Side-chain changes in a minibinder against phosphoribosyl-AMP cyclohydrolase

The starting design is a helical minibinder of 65 residues that sits against phosphoribosyl-AMP cyclohydrolase from Pelotomaculum thermopropionicum. All structures and outcomes here are computed predictions, unconfirmed by experiment.

Target sequence: MPFDLDSLKYNEAGLVPAIVQDAGTGAVLMMAYMNREALEKTLATGETWFWSRSRKAFWHKGETSGNVQRVKEVLYDCDRDTLLVKVEQHGAACHEGYYSCFHYRLERDGSVTVVGEKQFDPEQVYGKR

Starting design: GEPQRAYRLLRRISRGDRAAVEELRRLLRESGERRELLQVIKRFLDDHDNENDHLIEEVFKEFEQ

Predicted starting complex, target first:
Amino acid sequence: MPFDLDSLKYNEAGLVPAIVQDAGTGAVLMMAYMNREALEKTLATGETWFWSRSRKAFWHKGETSGNVQRVKEVLYDCDRDTLLVKVEQHGAACHEGYYSCFHYRLERDGSVTVVGEKQFDPEQVYGKR
Amino acid sequence: GEPQRAYRLLRRISRGDRAAVEELRRLLRESGERRELLQVIKRFLDDHDNENDHLIEEVFKEFEQ
Repeated sequence: MPFDLDSLKYNEAGLVPAIVQDAGTGAVLMMAYMNREALEKTLATGETWFWSRSRKAFWHKGETSGNVQRVKEVLYDCDRDTLLVKVEQHGAACHEGYYSCFHYRLERDGSVTVVGEKQFDPEQVYGKR
Repeated sequence: GEPQRAYRLLRRISRGDRAAVEELRRLLRESGERRELLQVIKRFLDDHDNENDHLIEEVFKEFEQ
């Protein structure tokens, strides 16, 4: 029986959070939101599509930059209110040039440490040409 | 140059610095490279989303034609 996408527990805005993980490394790359149609686009295209809450528009991750996320697996949690999307990440997930968006570590003393290394200079990718 | 300045303004806007919105408008109004700056904005928005990005999109739409 095909899975009914309407059986997911979308919030009051019609959205479900989607955690994006690199299928090869296991690193958590980012989190964003999908409405039902964004999930349909993701499944149909094999690349991640999200819903921008701020812009009220679909968001095809990496369409212009080339930093696309090719879907390998989509899982949902036991409460059906969260998606885990395993991807092959092309380039880096973070617009700041880091492989993962989770590159600020909050230390127990309240200080912040940057973890990981920049894989590209964002000013060269976004700010030149 | 102006593309890098635009990118830095986009980061400030995304972090909630509302003064950067008017600075971005001024950069676009005064630039001879408006088309390139609009591409900077488009590339940023294709890779980034947060609660402040509607402000960036409003500027983009204001200047794209």

On the binder's first helix, Tyr7 lies against target Pro122, Glu123 and Tyr126, while nearby arginines form salt bridges with target Glu96 and Glu123. The third helix ends in Asp46 and Asp47, which hydrogen bond to the target around Gly62, Thr64 and Ser65. The following loop and the fourth helix reach target His95 and the stretch from Ser52 to Arg55. Each variant is made from the best design so far, called the reference, and compared with it.

Assuming the binder acquires His54 to Asn in its fourth helix, the complex is predicted to be about as stable as before. The histidine hydrogen bonds to target Ser54 through both backbone and side chain, whereas the asparagine only rests against it. Those bonds may be worth little, or small shifts elsewhere may offset their loss. The starting design remains the reference.

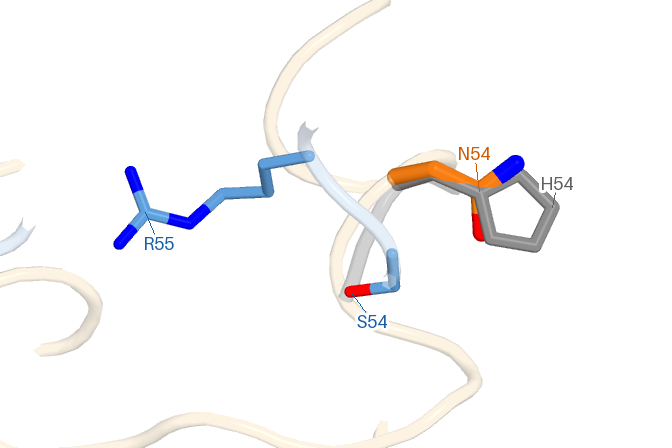
Binder His54 to Asn, with the old side chain in gray, the new one in orange, and target Ser54 and Arg55 in blue. Each close-up shows one of several predicted models, with close polar atoms joined by dashes; the description keeps to bonds found in a majority of the models.

The variant combining Phe44 to Ser in the binder's third helix with Asn50 to Tyr in its loop is modelled as affinity-neutral. The small serine gives up most of the phenylalanine's contact with target His95. Position 50 bonds to target Ser54 through its backbone, which tyrosine can do as well as asparagine. Neither change is kept.

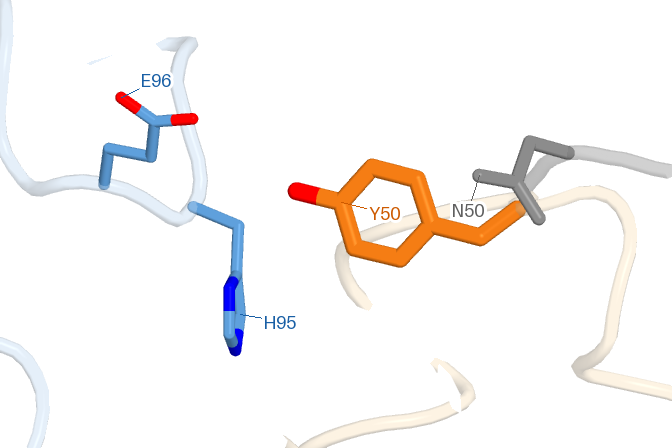
Binder Asn50 to Tyr, shown with target His95 and Glu96.

With His48 to Phe in place in the binder's loop, predicted binding is about the same as for the reference. The histidine lies against target His95, and the phenyl ring reaches Cys94 and Tyr126 as well. Binder Val40, however, loses touch with target Tyr126 and Gly127, which may cancel any benefit. His48 stays.

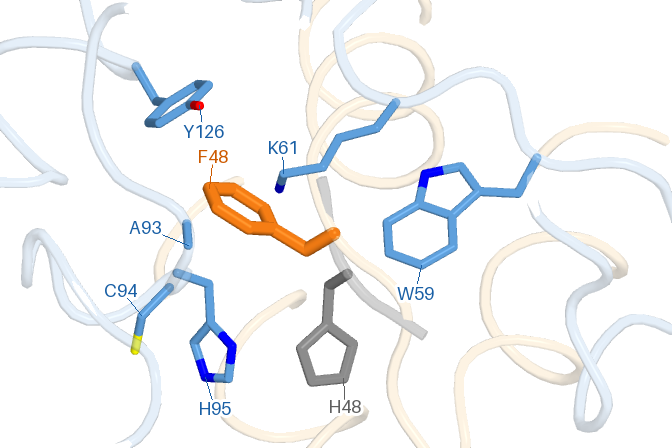
Binder His48 to Phe among target residues including Cys94, His95 and Tyr126.

Following Gln4 to Arg, Arg43 to Met and Glu57 to Asp, the binder is expected to hold the target slightly more tightly. In the third helix, Arg43 hydrogen bonds to the backbone of target Val125, Tyr126 and Lys128. Methionine cannot make those bonds, but its flexible, nonpolar chain keeps the contact with target Thr64 and Tyr126 and adds Ser65.

In the first helix, Arg4 rests on target Gly127, without the glutamine's hydrogen bond there or its contact with Glu123. In the fourth, Asp57 lies against target Arg55 as the glutamate does. The small gain cannot be assigned to any one change, and all three enter the new reference.

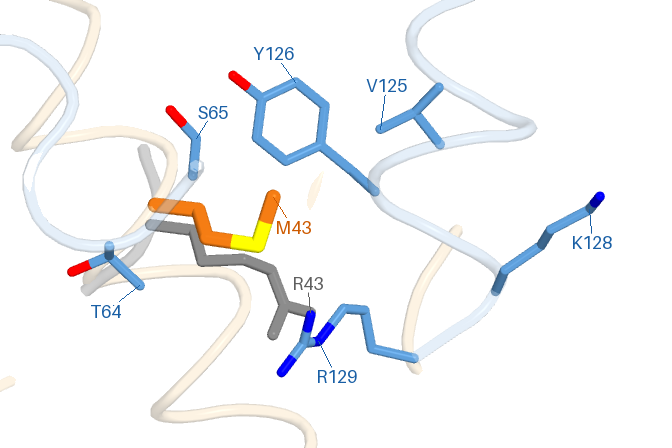
Binder Arg43 to Met with target Thr64, Ser65, Val125, Tyr126, Lys128 and Arg129.

Applied to the reference, Asp53 to Ser in the binder's fourth helix strongly favors predicted binding. The aspartate only grazes target Ser54 and Arg55, while the serine makes a backbone hydrogen bond to Ser54 and settles against Arg55. That arginine also loses its contacts with binder Leu45 and forms a salt bridge with binder Asp49.

Removing an acid beside an arginine might look costly, but this part of the binder also carries Asp49, Glu51 and Asp57. A small neutral residue plausibly relieves the crowding of negative charge and lets the target loop fit more closely. Ser53 is carried forward.

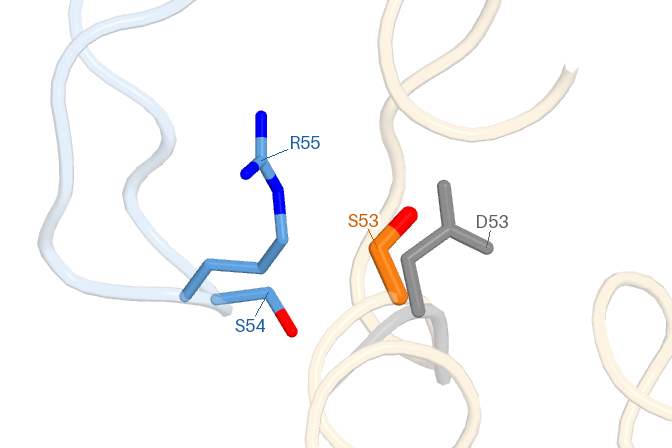
Binder Asp53 to Ser beside target Ser54 and Arg55.

If the binder acquires Arg11 to Tyr in its first helix and Asn50 to Thr in its loop, the modelled complex is slightly more stable. Position 11 trades a salt bridge with target Glu96 for aromatic contact with His95, and binder Arg15 pairs with Glu96 instead. Thr50 keeps the backbone bond to target Ser54.

Nearby, binder His48 shifts its hydrogen bonding from the side chain of target His95 to that residue's backbone and to Tyr126, while binder Phe44 slips away from His95. Placing a ring on His95 while Glu96 still has a partner may explain the gain, though neither change is tested alone. Both join the reference.

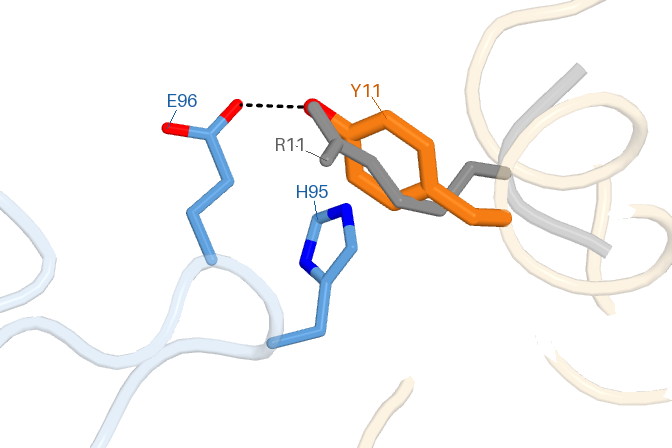
Binder Arg11 to Tyr with target His95 and Glu96.

Pro3 to Gly, at the start of the binder's first helix, is computed to be an affinity-neutral change. Proline rests on target Gly127, whereas glycine, lacking a side chain, only brushes the target's C-terminal tail. The proline's contact therefore seems dispensable, and the reference is unchanged.

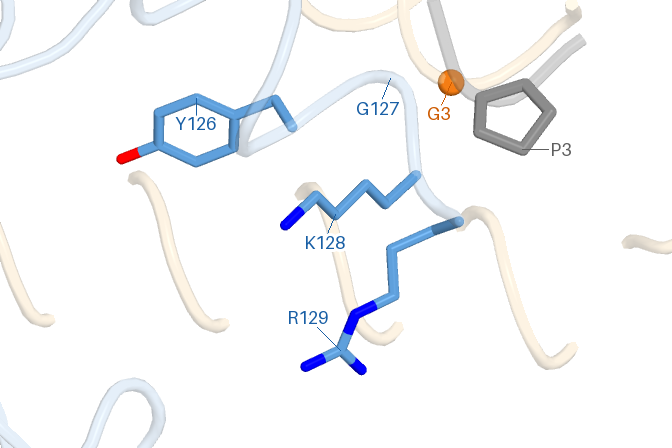
Binder Pro3 to Gly beside target Tyr126 through Arg129.

With Pro3 to Gly, Val21 to Ile and His48 to Phe together in the binder, predicted binding about matches the reference. Gly3 again makes little contact, and position 21, in the second helix, has no lasting contact with the target as either residue. Phe48 gives up the histidine's hydrogen bonds to target His95 and Tyr126 but lies against both and against Cys94, apparently an even trade. None of these changes is retained.

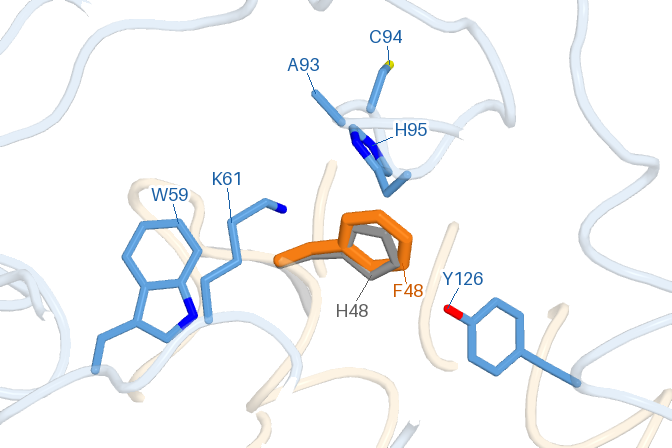
Binder His48 to Phe with target Trp59, Lys61, Ala93, Cys94, His95 and Tyr126.

Following Tyr7 to Leu, Glu36 to Trp and Met43 to Asn, the binder is predicted to bind far less tightly. Leu7 touches the same target residues as the tyrosine, though with a smaller, nonaromatic surface. In the third helix, Trp36 replaces a salt bridge to target Arg129 with packing and backbone hydrogen bonds along the tail, and the shorter, polar Asn43 keeps target Tyr126 but loses Thr64 and Ser65.

The salt bridges from binder Arg8 to target Glu123 and from binder Arg15 to target Glu96 also disappear. Poorer packing and lost charge pairing could both contribute, but the changes cannot be separated. The variant is dropped.

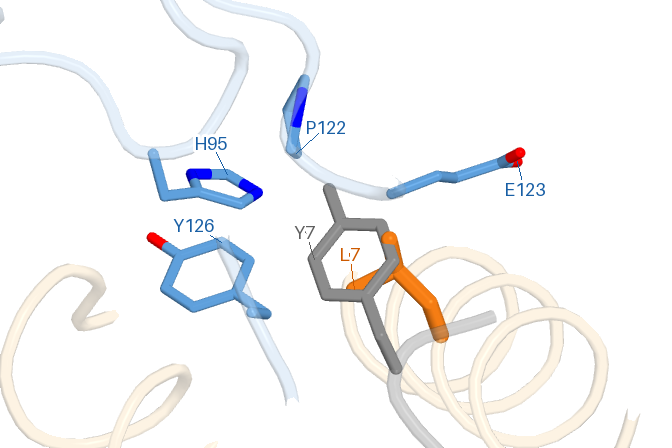
Binder Tyr7 to Leu with target His95, Pro122, Glu123 and Tyr126.

Applied to the reference, Arg4 to Asn, His48 to Ser and Asp49 to Gln disfavor binding in the prediction. Binder Asn4 scarcely reaches target Gly127, where the arginine rests. Ser48 still engages target His95 but no longer Tyr126. Gln49 preserves the contacts with target Ser52 and Trp59 but, being neutral, loses the salt bridge to Arg55. The losses in the binder's loop are a plausible cause, although no change is isolated, and the reference stands.

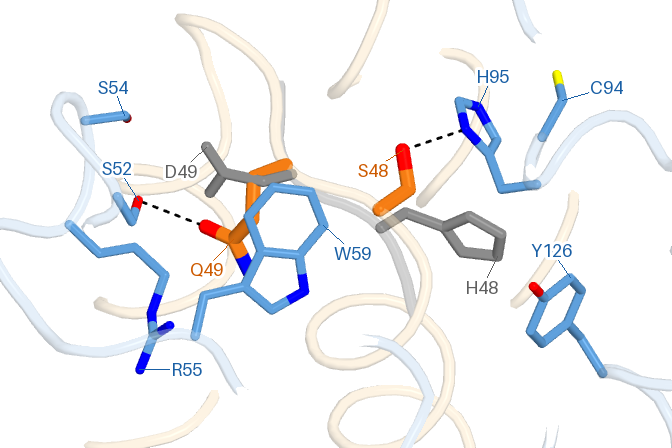
Binder Asp49 to Gln and His48 to Ser among target residues including Ser52, Arg55, Trp59, His95 and Tyr126.

Assuming the binder acquires Pro3 to Glu, the complex is expected to be about as stable as before. The glutamate keeps the contact with target Gly127 and adds a salt bridge to Arg129 and hydrogen bonds to the tail's backbone. Binder Arg15, meanwhile, loses its pairing with target Glu96. The new bonds join two chain ends, which are often mobile, and this may limit their value. Pro3 stays.

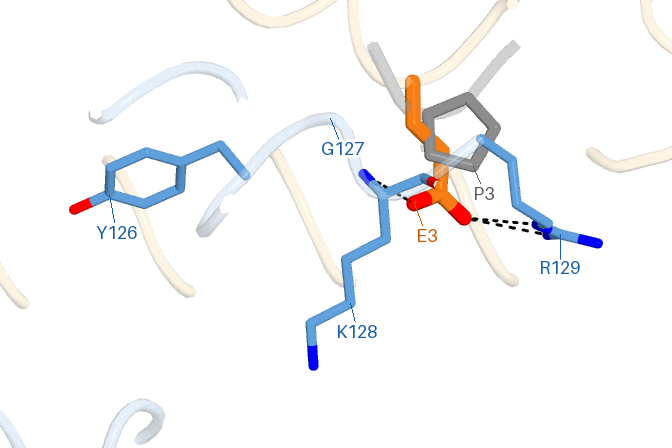
Binder Pro3 to Glu with target Tyr126, Gly127, Lys128 and Arg129.

For the binder in complex with the target, Arg4 to His is predicted to be affinity-neutral. Where the arginine only leans on target Gly127, the histidine touches both Glu123 and Gly127 and hydrogen bonds to their backbones. The contacts do not explain why this brings no gain, and the change is not adopted.

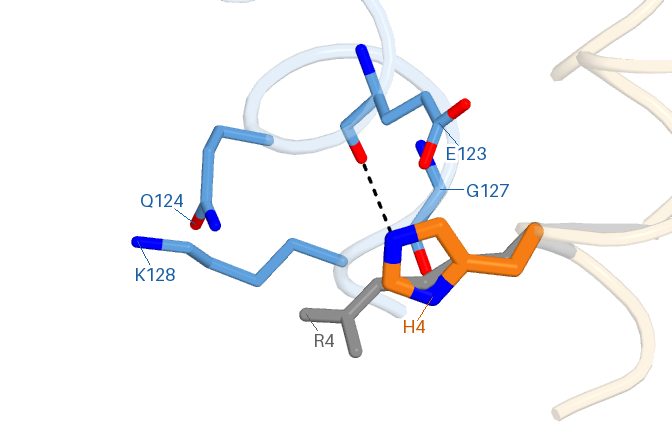
Binder Arg4 to His with target Glu123, Gln124, Gly127 and Lys128.

With Pro3 to Ser, Val40 to Met and Phe44 to Trp in the binder, computed binding is about the same as for the reference. Ser3 loses the contact with target Gly127, and position 40 in the third helix goes from grazing target Tyr126 to having no consistent partner. The larger ring of Trp44 lies against target His95, which the phenylalanine hardly reaches, but binder Tyr7 loses contact with target Glu123 and Tyr126. These effects may balance, and the reference is kept.

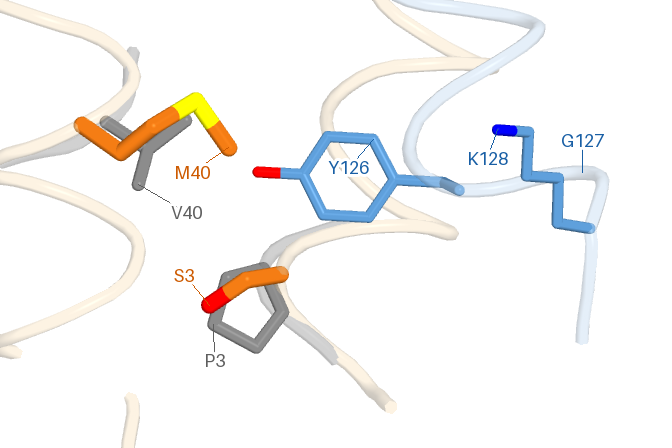
Binder Pro3 to Ser and Val40 to Met, shown with target Tyr126, Gly127 and Lys128.

Following Pro3 to Glu and His48 to Phe, the binder is expected to bind about as tightly as the reference. Glu3 again pairs with target Arg129 while binder Arg15 lets go of target Glu96. Phe48 again exchanges hydrogen bonds for broader contact across target Cys94, His95 and Tyr126. Combining these separately neutral changes reveals no added benefit, and neither is kept.

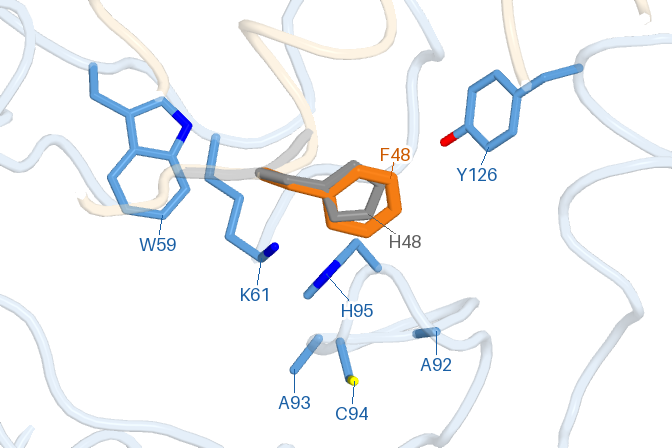
Binder His48 to Phe among target residues including Trp59, Cys94, His95 and Tyr126.

The best design overall carries Gln4 to Arg, Arg11 to Tyr, Arg43 to Met, Asn50 to Thr, Asp53 to Ser and Glu57 to Asp. It is predicted to bind far better than the starting design, with moderate confidence in the modelled interface.

Final design: GEPRRAYRLLYRISRGDRAAVEELRRLLRESGERRELLQVIKMFLDDHDTENSHLIDEVFKEFEQ

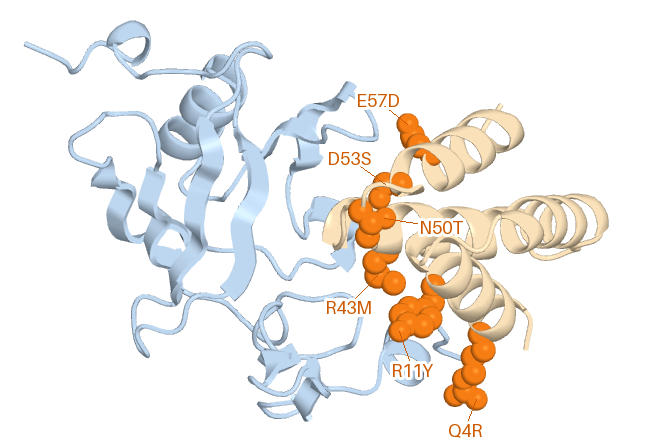
The whole final complex, with the target in pale blue, the binder in pale orange and the side chains that differ from the start as orange spheres.

Against this target, the predictions most clearly favor a close fit to its Ser54 and Arg55, with a small neutral serine in place of aspartate at binder position 53. The favored design has an aspartate at binder position 49 to pair with that arginine, while position 50 works through its backbone and accepts varied side chains. Binder Asp46 and Asp47 supply central hydrogen bonds, although no variant tests them.

Around target His95, Tyr126 and their neighbors, the predictions favor substantial side chains on the binder: tyrosines at 7 and 11, methionine at 43, and a ring at 48, either histidine or phenylalanine. Binder Arg8, Arg15 and Glu36 flank these with complementary charges. Most of these preferences are inferred from grouped changes, as are the combinations to avoid: smaller residues at 7 and 43 with tryptophan at 36, and serine at 48 with neutral amides at 4 and 49. Extra bonds from binder positions 3 and 4 to the target's tail bring no predicted gain.